Target, a thioredoxin-like fold domain-containing protein from Actinomycetes: MIFRVAERLRPSDDASHLLARPVDPRRDHIAGPVDAPLTMVEYGDYQCDFCLRASGAIDEVRHALGDELRYVWRHAPLEHHHPNAVAAAEASEAAARQGAFFAYGKTLMTDQDRQLPSDIIRRAEELGLDVDQFSDDLASAEVSARVRDDMLDAEAMDITAVPTFYVNGRRLVGPHDAQTLIRQLRATDPRVS

Starting nanobody, numbered sequentially along the chain: QVKLEESGGGSVQTGGSLRLTCAASGRAFIVYSFGWFRQAPGKEREFVSGIGALDGTTGYADSVKGRFTISRDNAKNTVDLQMNSLKPEDTAIYYCAAENYADYSGSPRSYKYWGQGTQVTVSS

Modelled complex:
Amino acid sequence: MIFRVAERLRPSDDASHLLARPVDPRRDHIAGPVDAPLTMVEYGDYQCDFCLRASGAIDEVRHALGDELRYVWRHAPLEHHHPNAVAAAEASEAAARQGAFFAYGKTLMTDQDRQLPSDIIRRAEELGLDVDQFSDDLASAEVSARVRDDMLDAEAMDITAVPTFYVNGRRLVGPHDAQTLIRQLRATDPRVS
Amino acid sequence: QVKLEESGGGSVQTGGSLRLTCAASGRAFIVYSFGWFRQAPGKEREFVSGIGALDGTTGYADSVKGRFTISRDNAKNTVDLQMNSLKPEDTAIYYCAAENYADYSGSPRSYKYWGQGTQVTVSS
């Protein structure tokens, strides 16, 4: 059975419902206040159309919750289904070293047809990044290791479909539209439980 | 990283207009979303307007909608706030802020980079 993308994962082990690695501001790419009480972690793949569709809901959630929310993207490239997904993740990490993680990632998702190596470099140029530094970082062991570390994290949590959301450390089961995300974030607010 | 400097503040009578400019220095201006915030004496800093990264969605606080227009010029690395039909209630220090996320935020705590502010005074 091939299971590539789902809105919901059926639980087979209670441990798979908990975020194994807590958000770490020294490592994770965070949008919003690093000390926000509400946390939304997305495991995603830049070649996945469902991850692109989810980005609008994420923006809506961020607008509604304001400074109460921090949002984190972690890499879960489905390399058997998306042959350029690992390279895309590595490119976003190279961009992150120049402060452009989320902007670069958005260009990957909104223009998924441009996945050649020359497209990767051209995106960095279009964003005004230092292209020589970007190319060096892209080839570095540090960038490759960072993406592999996220892939091992995703594997340990049995993440087999993207996007997969963790809301305040708990895997979201069901739809990930903005209203559902907001409801689950508030229902699991660590300040009230 | 980016450094922000506001200009264009000043004094104007009710009903007048001002144009604020936020000049950004540093690399990769296009990757930042921007917000304008204001702080009146004795009040908390409040959201005025925002513009997203790249080709930017815009947003406005209800109190300024229809009167203020935000824009960005990626060639000049500037973000402008055109303020029309000014009221005494618009009197405040106006701050430009930047965040490296695709869309703007209405929350001051979401922004890492801030200008030093420019005073706007609207007299009756």
């Amino acid at each position: 059975m091939i299971f590539r993308v789902a809105e919901r994962l059926r639980p087979s082990d209670d441990a798979s419902h908990l975020l194994a690695r807590p958000v770490d501001p020294r490592r994770d790419h965070i949008a919003g206040p690093v000390d926000a009480p509400l946390t939304m972690v997305e495991y995603g793949d830049y070649q996945c159309d469902f991850c692109l569709r989810a980005s609008g809901a994420i923006d809506e959630v961020r607008h509604a919750l304001g400074d109460e929310l921090r949002y984190v993207w972690r890499h879960a490239p489905l390399e058997h289904h998306h042959p350029n997904a690992v390279a895309a993740a590595e490119a976003s990490e190279a961009a992150a070293r120049q402060g452009a993680f989320f902007a670069y990632g958005k260009t990957l998702m909104t223009d998924q047809d441009r996945q050649l190596p020359s497209d990767i470099i051209r995106r960095a140029e279009e964003l005004g990044l230092d292209v020589d530094q970007f190319s060096d970082d892209l080839a570095s062991a540090e960038v490759s290791a960072r993406v592999r570390d996220d892939m091992l994290d995703a594997e340990a949590m049995d993440i087999t479909a993207v996007p997969t959301f963790y809301v305040n450390g708990r895997r979201l089961v069901g739809p990930h539209d903005a209203q559902t995300l907001i409801r689950q974030l508030r229902a699991t607010d660590p300040r009230v439980s | 990283q980016v450094k922000l400097e506001e200009s264009g503040g000043g004094s104007v009578q009710t009903g007048g207009s001002l144009r604020l400019t936020c000049a950004a220095s540093g690399r990769a201006f296009i990757v930042y979303s921007f917000g304008w915030f204001r702080q009146a004496p004795g009040k908390e800093r409040e959201f005025v307007s925002g513009i997203g990264a790249l080709d930017g969605t815009t947003g406005y606080a209800d109190s300024v909608k229809g009167r203020f227009t935000i824009s960005r010029d990626n060639a000049k690395n500037t973000v402008d706030l055109q303020m029309n039909s000014l009221k005494p209630e618009d009197t405040a220090i106006y701050y430009c802020a930047a965040e490296n996320y695709a869309d703007y935020s209405g929350s001051p705590r979401s922004y890492k980079y801030w200008g030093q502010g420019t005073q706007v005074t609207v007299s009756s």

The structures and binding outcomes described here were all predicted by computation, and none was measured.

## Round 1: binder Asn100

When introduced into CDR3, arginine in place of Asn100 was predicted to impair binding. The asparagine had hydrogen-bonded to the backbone of target Gly99, and the variant could not be placed reliably on the target. A short polar side chain probably suited this close approach better than a long, charged one.

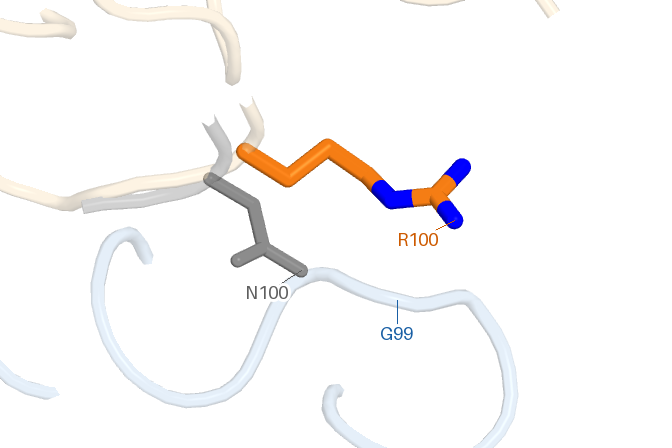
Arginine in place of Asn100 near target Gly99, with the old side chain gray, the new one orange and target residues blue. The close-ups each come from a single predicted structure, whose polar contacts are dashed; only those that persist from model to model count as bonds in the text.

## Round 2: binder Tyr101

The binder bearing arginine in place of Tyr101 was expected to engage the target less tightly than the parent. This CDR3 tyrosine had rested against target Ala31, Arg62, Tyr71 and Phe102 and hydrogen-bonded to Asp59. No dependable complex emerged with arginine, perhaps because it removed the ring and brought positive charge near target Arg62.

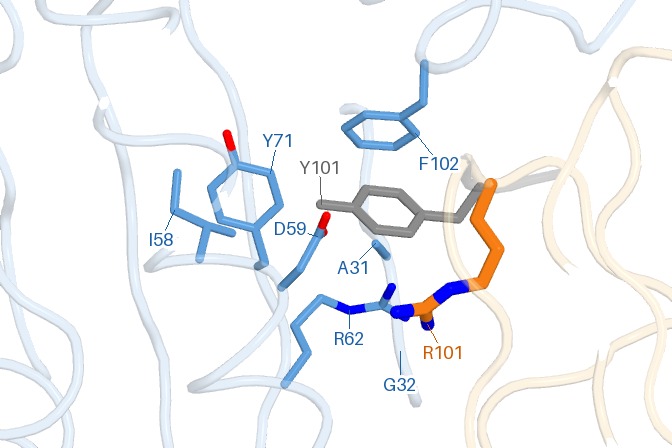
Arginine in place of Tyr101, overlaid on the parent's pose, with target Ala31, Asp59, Arg62, Tyr71 and Phe102.

## Round 3: binder Gly106

With leucine in place of Gly106, the modelled interface became stronger. The CDR3 glycine had made no consistent contact, whereas leucine lay against target His63, plausibly burying part of its ring. Binder Glu99 also gained a hydrogen bond to the backbone of target Gly32. The substitution was carried forward.

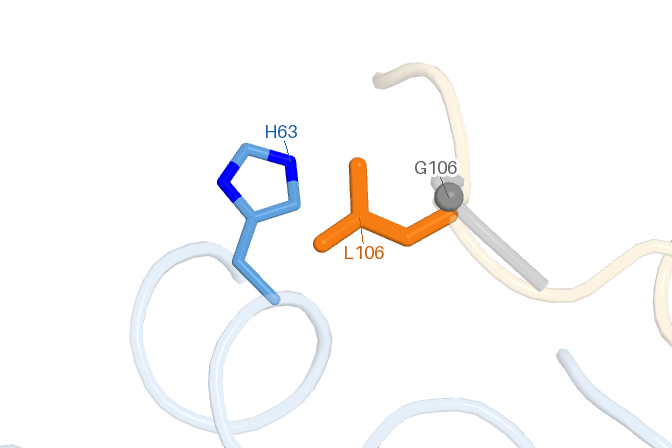
Leucine in place of Gly106, with target His63.

## Round 4: binder Ser107

In our computational screen, arginine in place of Ser107 was predicted to weaken binding greatly. This CDR3 serine had nestled against target Gly66 and Asp67, and the variant's position was uncertain. Although arginine can pair with aspartate, the site may have been too confined for it.

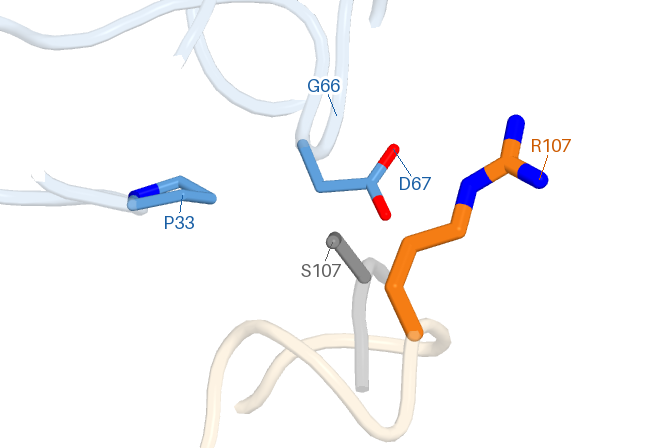
Arginine in place of Ser107, with target Pro33, Gly66 and Asp67.

## Round 5: binder Val31

When introduced into CDR1, tryptophan in place of Val31 severely impaired predicted binding. Valine had fitted a hydrophobic patch formed by target Ala100, Ala103 and Leu127. The variant gave no reliable complex, suggesting that the bulky indole exceeded the space between these helical residues.

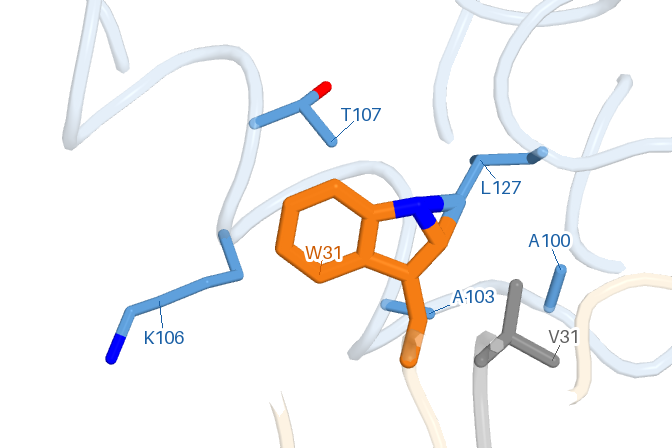
Tryptophan in place of Val31, with target Ala100, Ala103 and Leu127.

## Round 6: binder Tyr101

The binder bearing serine in place of Tyr101 was expected to engage the target far less tightly than the parent. It had no well-defined binding orientation. Serine retained a hydroxyl but presumably could not span target Ala31, Arg62, Tyr71 and Phe102. Together with round 2, this suggested that the ring mattered.

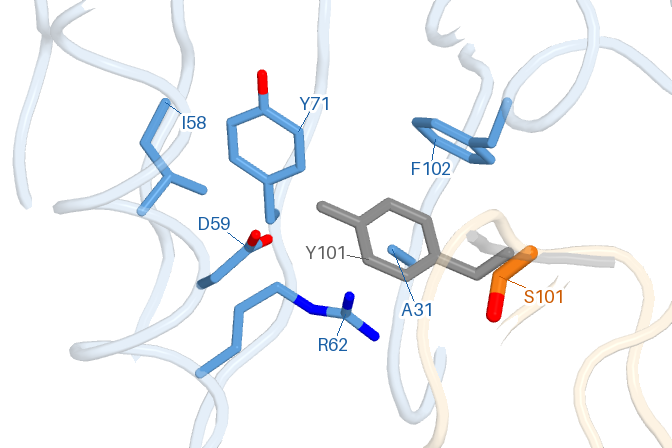
Serine in place of Tyr101, with target Ala31, Asp59, Arg62, Tyr71 and Phe102.

## Round 7: binder Ile30

With arginine in place of Ile30, the computed interface grew stronger. The CDR1 isoleucine had leaned on target Leu127, while arginine hydrogen-bonded to the backbone of Glu126. Carbonyls near a helix end often lack partners, which may have favored a long hydrogen-bond donor. Arg30 was retained.

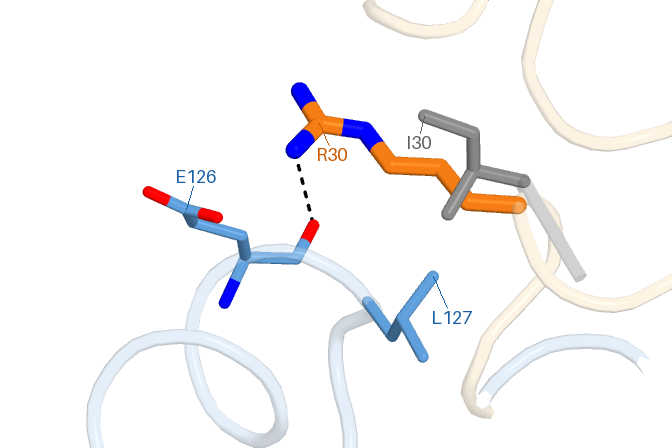
Arginine in place of Ile30, with target Glu126 and Leu127.

## Round 8: binder Ser33

Aspartate in place of Ser33 was predicted to strengthen binding greatly. Neither residue at this CDR1 position consistently touched the target, but other contacts shifted. Binder Leu54 reached target Leu127, and binder Tyr101 left target Arg62 and Tyr71 to lie against Gly32 and hydrogen-bond to its backbone. Binder Ala102 lost contact with target Lys106. These shifts hinted at an indirect effect on the loops, without explaining its size. Asp33 was kept.

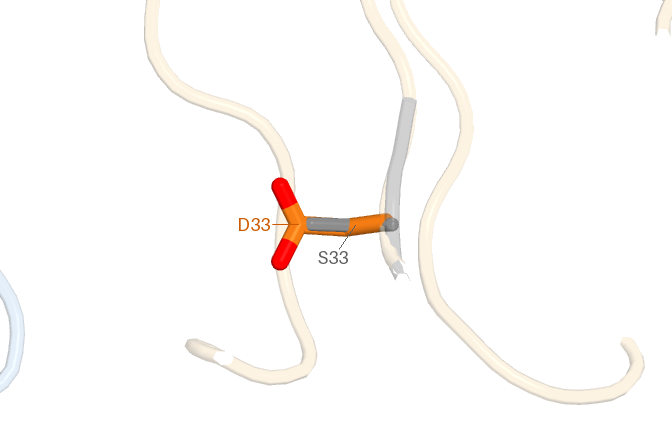
Aspartate in place of Ser33, with no target residue close enough to be drawn.

## Round 9: binder Tyr104

When introduced into CDR3, serine in place of Tyr104 sharply impaired predicted binding. The tyrosine had lain against target His63 and hydrogen-bonded to it through its own backbone. Serine could in principle keep that bond, so the lack of a reliable complex pointed to a role for the large side chain.

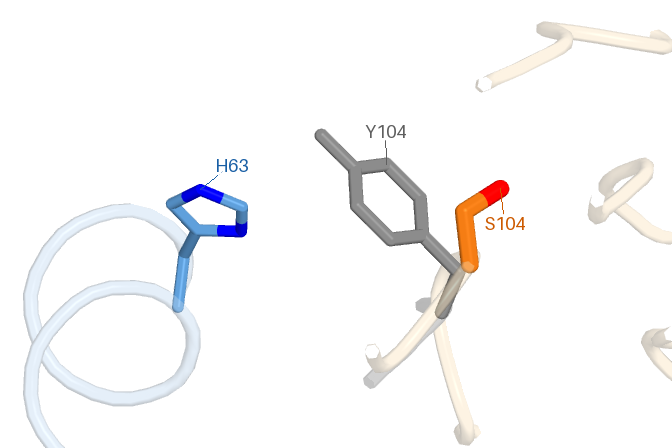
Serine in place of Tyr104, with target His63.

## Round 10: binder Asp103

The binder bearing leucine in place of Asp103 was expected to engage the target more tightly than the parent. The CDR3 aspartate had hydrogen-bonded to target His63 but sat against the similarly charged Asp59. Leucine removed that repulsion and spread across target Asp59, Arg62 and His63, apparently outweighing the lost bond. It was carried forward.

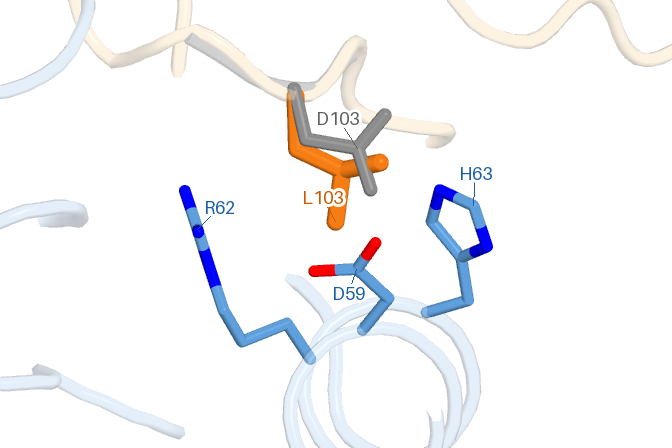
Leucine in place of Asp103, with target Asp59, Arg62 and His63.

## Round 11: binder Leu103

With histidine in place of Leu103, the modelled interface became weaker. Histidine still touched target Asp59 and His63 and hydrogen-bonded to His63, but exchanged leucine's packing against Arg62 for a bond from its own backbone. Binder Glu99 gained a salt bridge to target Arg62, Tyr101 shifted from target Gly32 toward Asp59 and Arg62, and Leu54 lost target Leu127. The added polar contacts seemingly did not repay the lost packing.

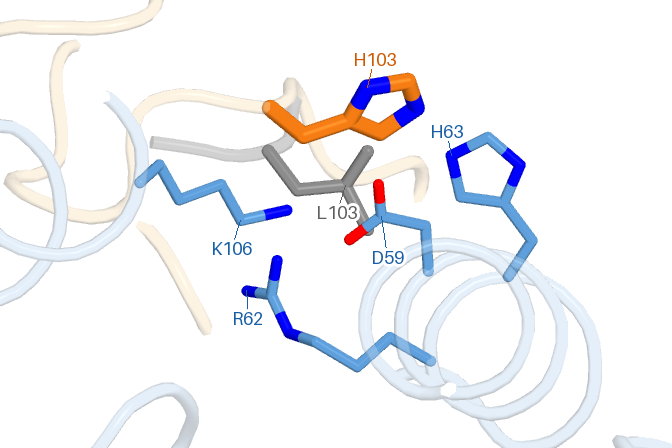
Histidine in place of Leu103, with target Asp59, Arg62 and His63.

## Round 12: binder Leu106

Phenylalanine in place of Leu106 was predicted to leave binding essentially unchanged. Both side chains rested on target His63, suggesting that either provided enough hydrophobic cover. The parent kept its leucine.

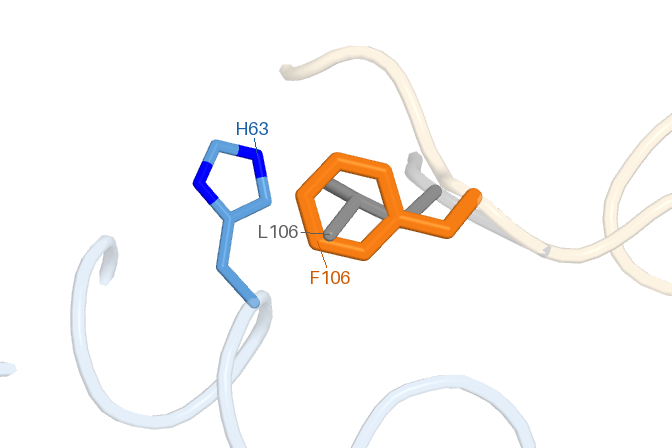
Phenylalanine in place of Leu106, with target His63.

## Round 13: binder Ser107

When introduced into CDR3, aspartate in place of Ser107 severely impaired predicted binding. In the parent, serine touched and hydrogen-bonded to target Asp67, whereas the variant could not be positioned reliably. Charge repulsion probably contributed, although arginine's result in round 4 implied a broader preference for a small, neutral residue.

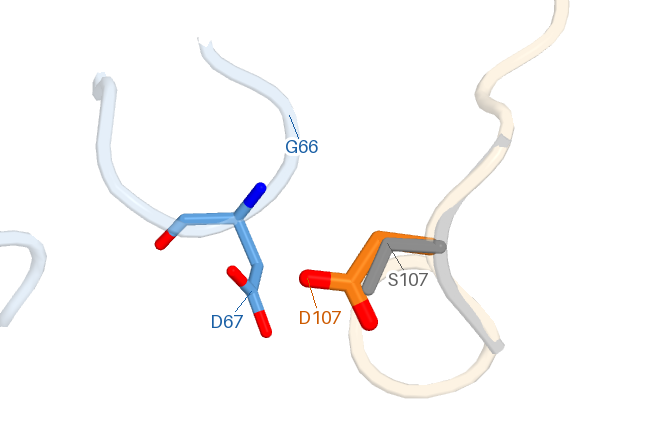
Aspartate in place of Ser107, overlaid on the parent's pose, with target Gly66 and Asp67.

## Round 14: binder Leu54 and Tyr101

The binder bearing isoleucine in place of Leu54 and histidine in place of Tyr101 was expected to engage the target more tightly than the parent. In CDR2, isoleucine kept the contacts with target Lys106 and Thr107 and exchanged Leu127 for Ala103. Histidine preserved the packing against target Ala31, Gly32 and Phe102 and the hydrogen bonds to Gly32 and Arg62. It added a bond to the backbone of target Ile30, plausibly because the smaller polar ring suited this strand. Binder Asp55, however, came near the similarly charged target Asp59. Both substitutions were retained, and neither could be credited alone.

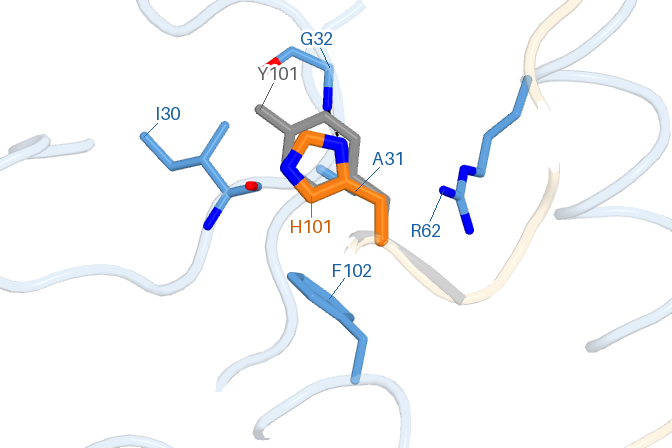
Histidine in place of Tyr101, with target Ile30, Ala31, Gly32, Arg62 and Phe102.

## Round 15: binder Leu103

With glycine in place of Leu103, the computed interface became much weaker. Leucine had covered target Asp59, Arg62 and His63, while glycine only grazed Arg62. Binder His101 lost target Ile30 and Phe102, and binder Ser107 lost its bond to Asp67. New hydrogen bonds from binder Asn100 and Ala102 did not compensate. Leucine probably both covered the helix and steadied CDR3.

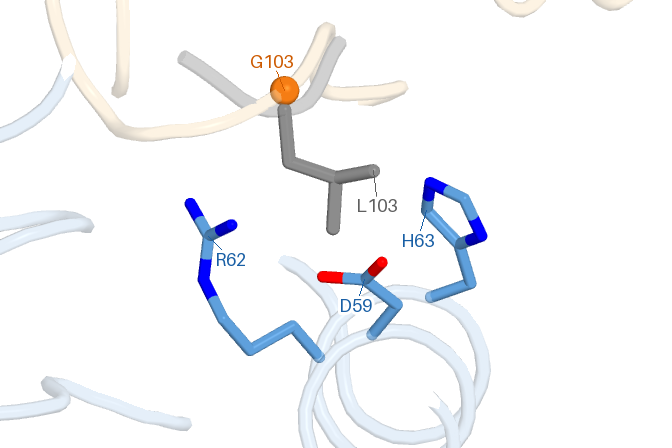
Glycine in place of Leu103, with target Asp59, Arg62 and His63.

## Round 16: binder Tyr104

Serine in place of Tyr104 was predicted to weaken binding greatly, as in round 9. Tyrosine still lay against and hydrogen-bonded to target His63, and the variant again gave no dependable complex. The intervening substitutions had apparently not made this side chain dispensable.

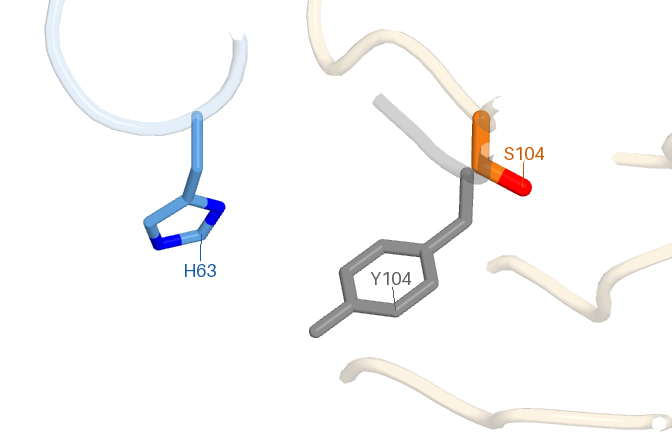
Serine in place of Tyr104, with target His63.

## Round 17: binder Asp55

When introduced into CDR2, arginine in place of Asp55 was predicted to impair binding. The aspartate had formed a salt bridge with target Lys106, despite lying near Asp59, whereas arginine rested against Thr110. Binder Asn100 gained packing against target Gly99, and His101 lost it against Gly32. The salt bridge probably mattered more than relief of the repulsion.

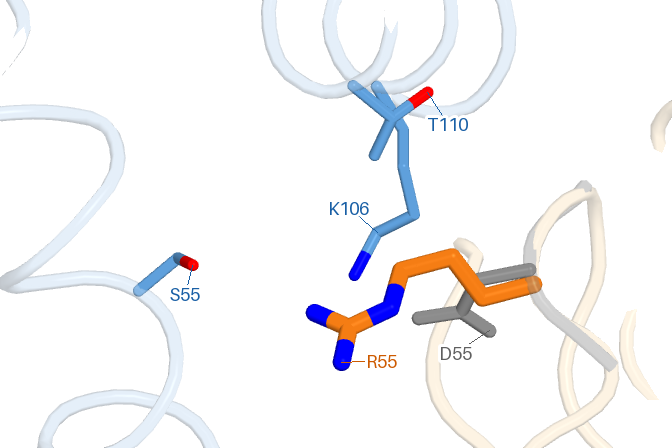
Arginine in place of Asp55, with target Lys106 and Thr110.

## The resulting design

The best design came from round 14 and carried Arg30, Asp33, Ile54, His101, Leu103 and Leu106. Its interface was modelled with confidence, and its predicted binding far exceeded that of the starting nanobody.

Final sequence: QVKLEESGGGSVQTGGSLRLTCAASGRAFRVYDFGWFRQAPGKEREFVSGIGAIDGTTGYADSVKGRFTISRDNAKNTVDLQMNSLKPEDTAIYYCAAENHALYSLSPRSYKYWGQGTQVTVSS

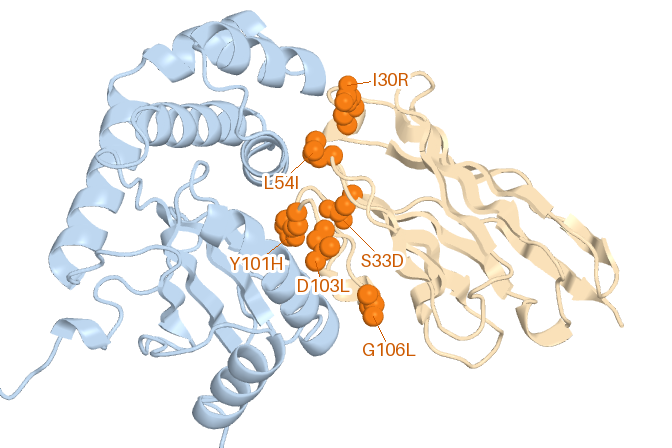
The whole final complex, with the target pale blue, the binder pale orange and the side chains that differ from the start as orange spheres.

## What the predictions favored

The predictions favored nonpolar and aromatic cover over the target helix bearing Asp59, Arg62 and His63, supplied by binder Leu103, Tyr104 and leucine or phenylalanine at 106. Binder position 101 appeared to need a ring beside target Ala31 and Phe102. Compact hydrophobic residues, binder Val31 and Ile54, lay around target Ala103, although Ile54 and His101 were only tested together.

Favored polar pairings joined binder Arg30 to the backbone of target Glu126, Asn100 to that of Gly99, Asp55 to Lys106 and Ser107 to Asp67. Binder Asp33 was strongly favored without direct contact. Two binder arginines were never varied: Arg27, which bonded to the backbone of target Gly128 and Leu129, and Arg109, which paired with Asp67.

The predictions argued against tryptophan at binder position 31, very small residues at 101, 103 or 104, aspartate or histidine at 103, either charge at 107, and arginine at 55, 100 or 101.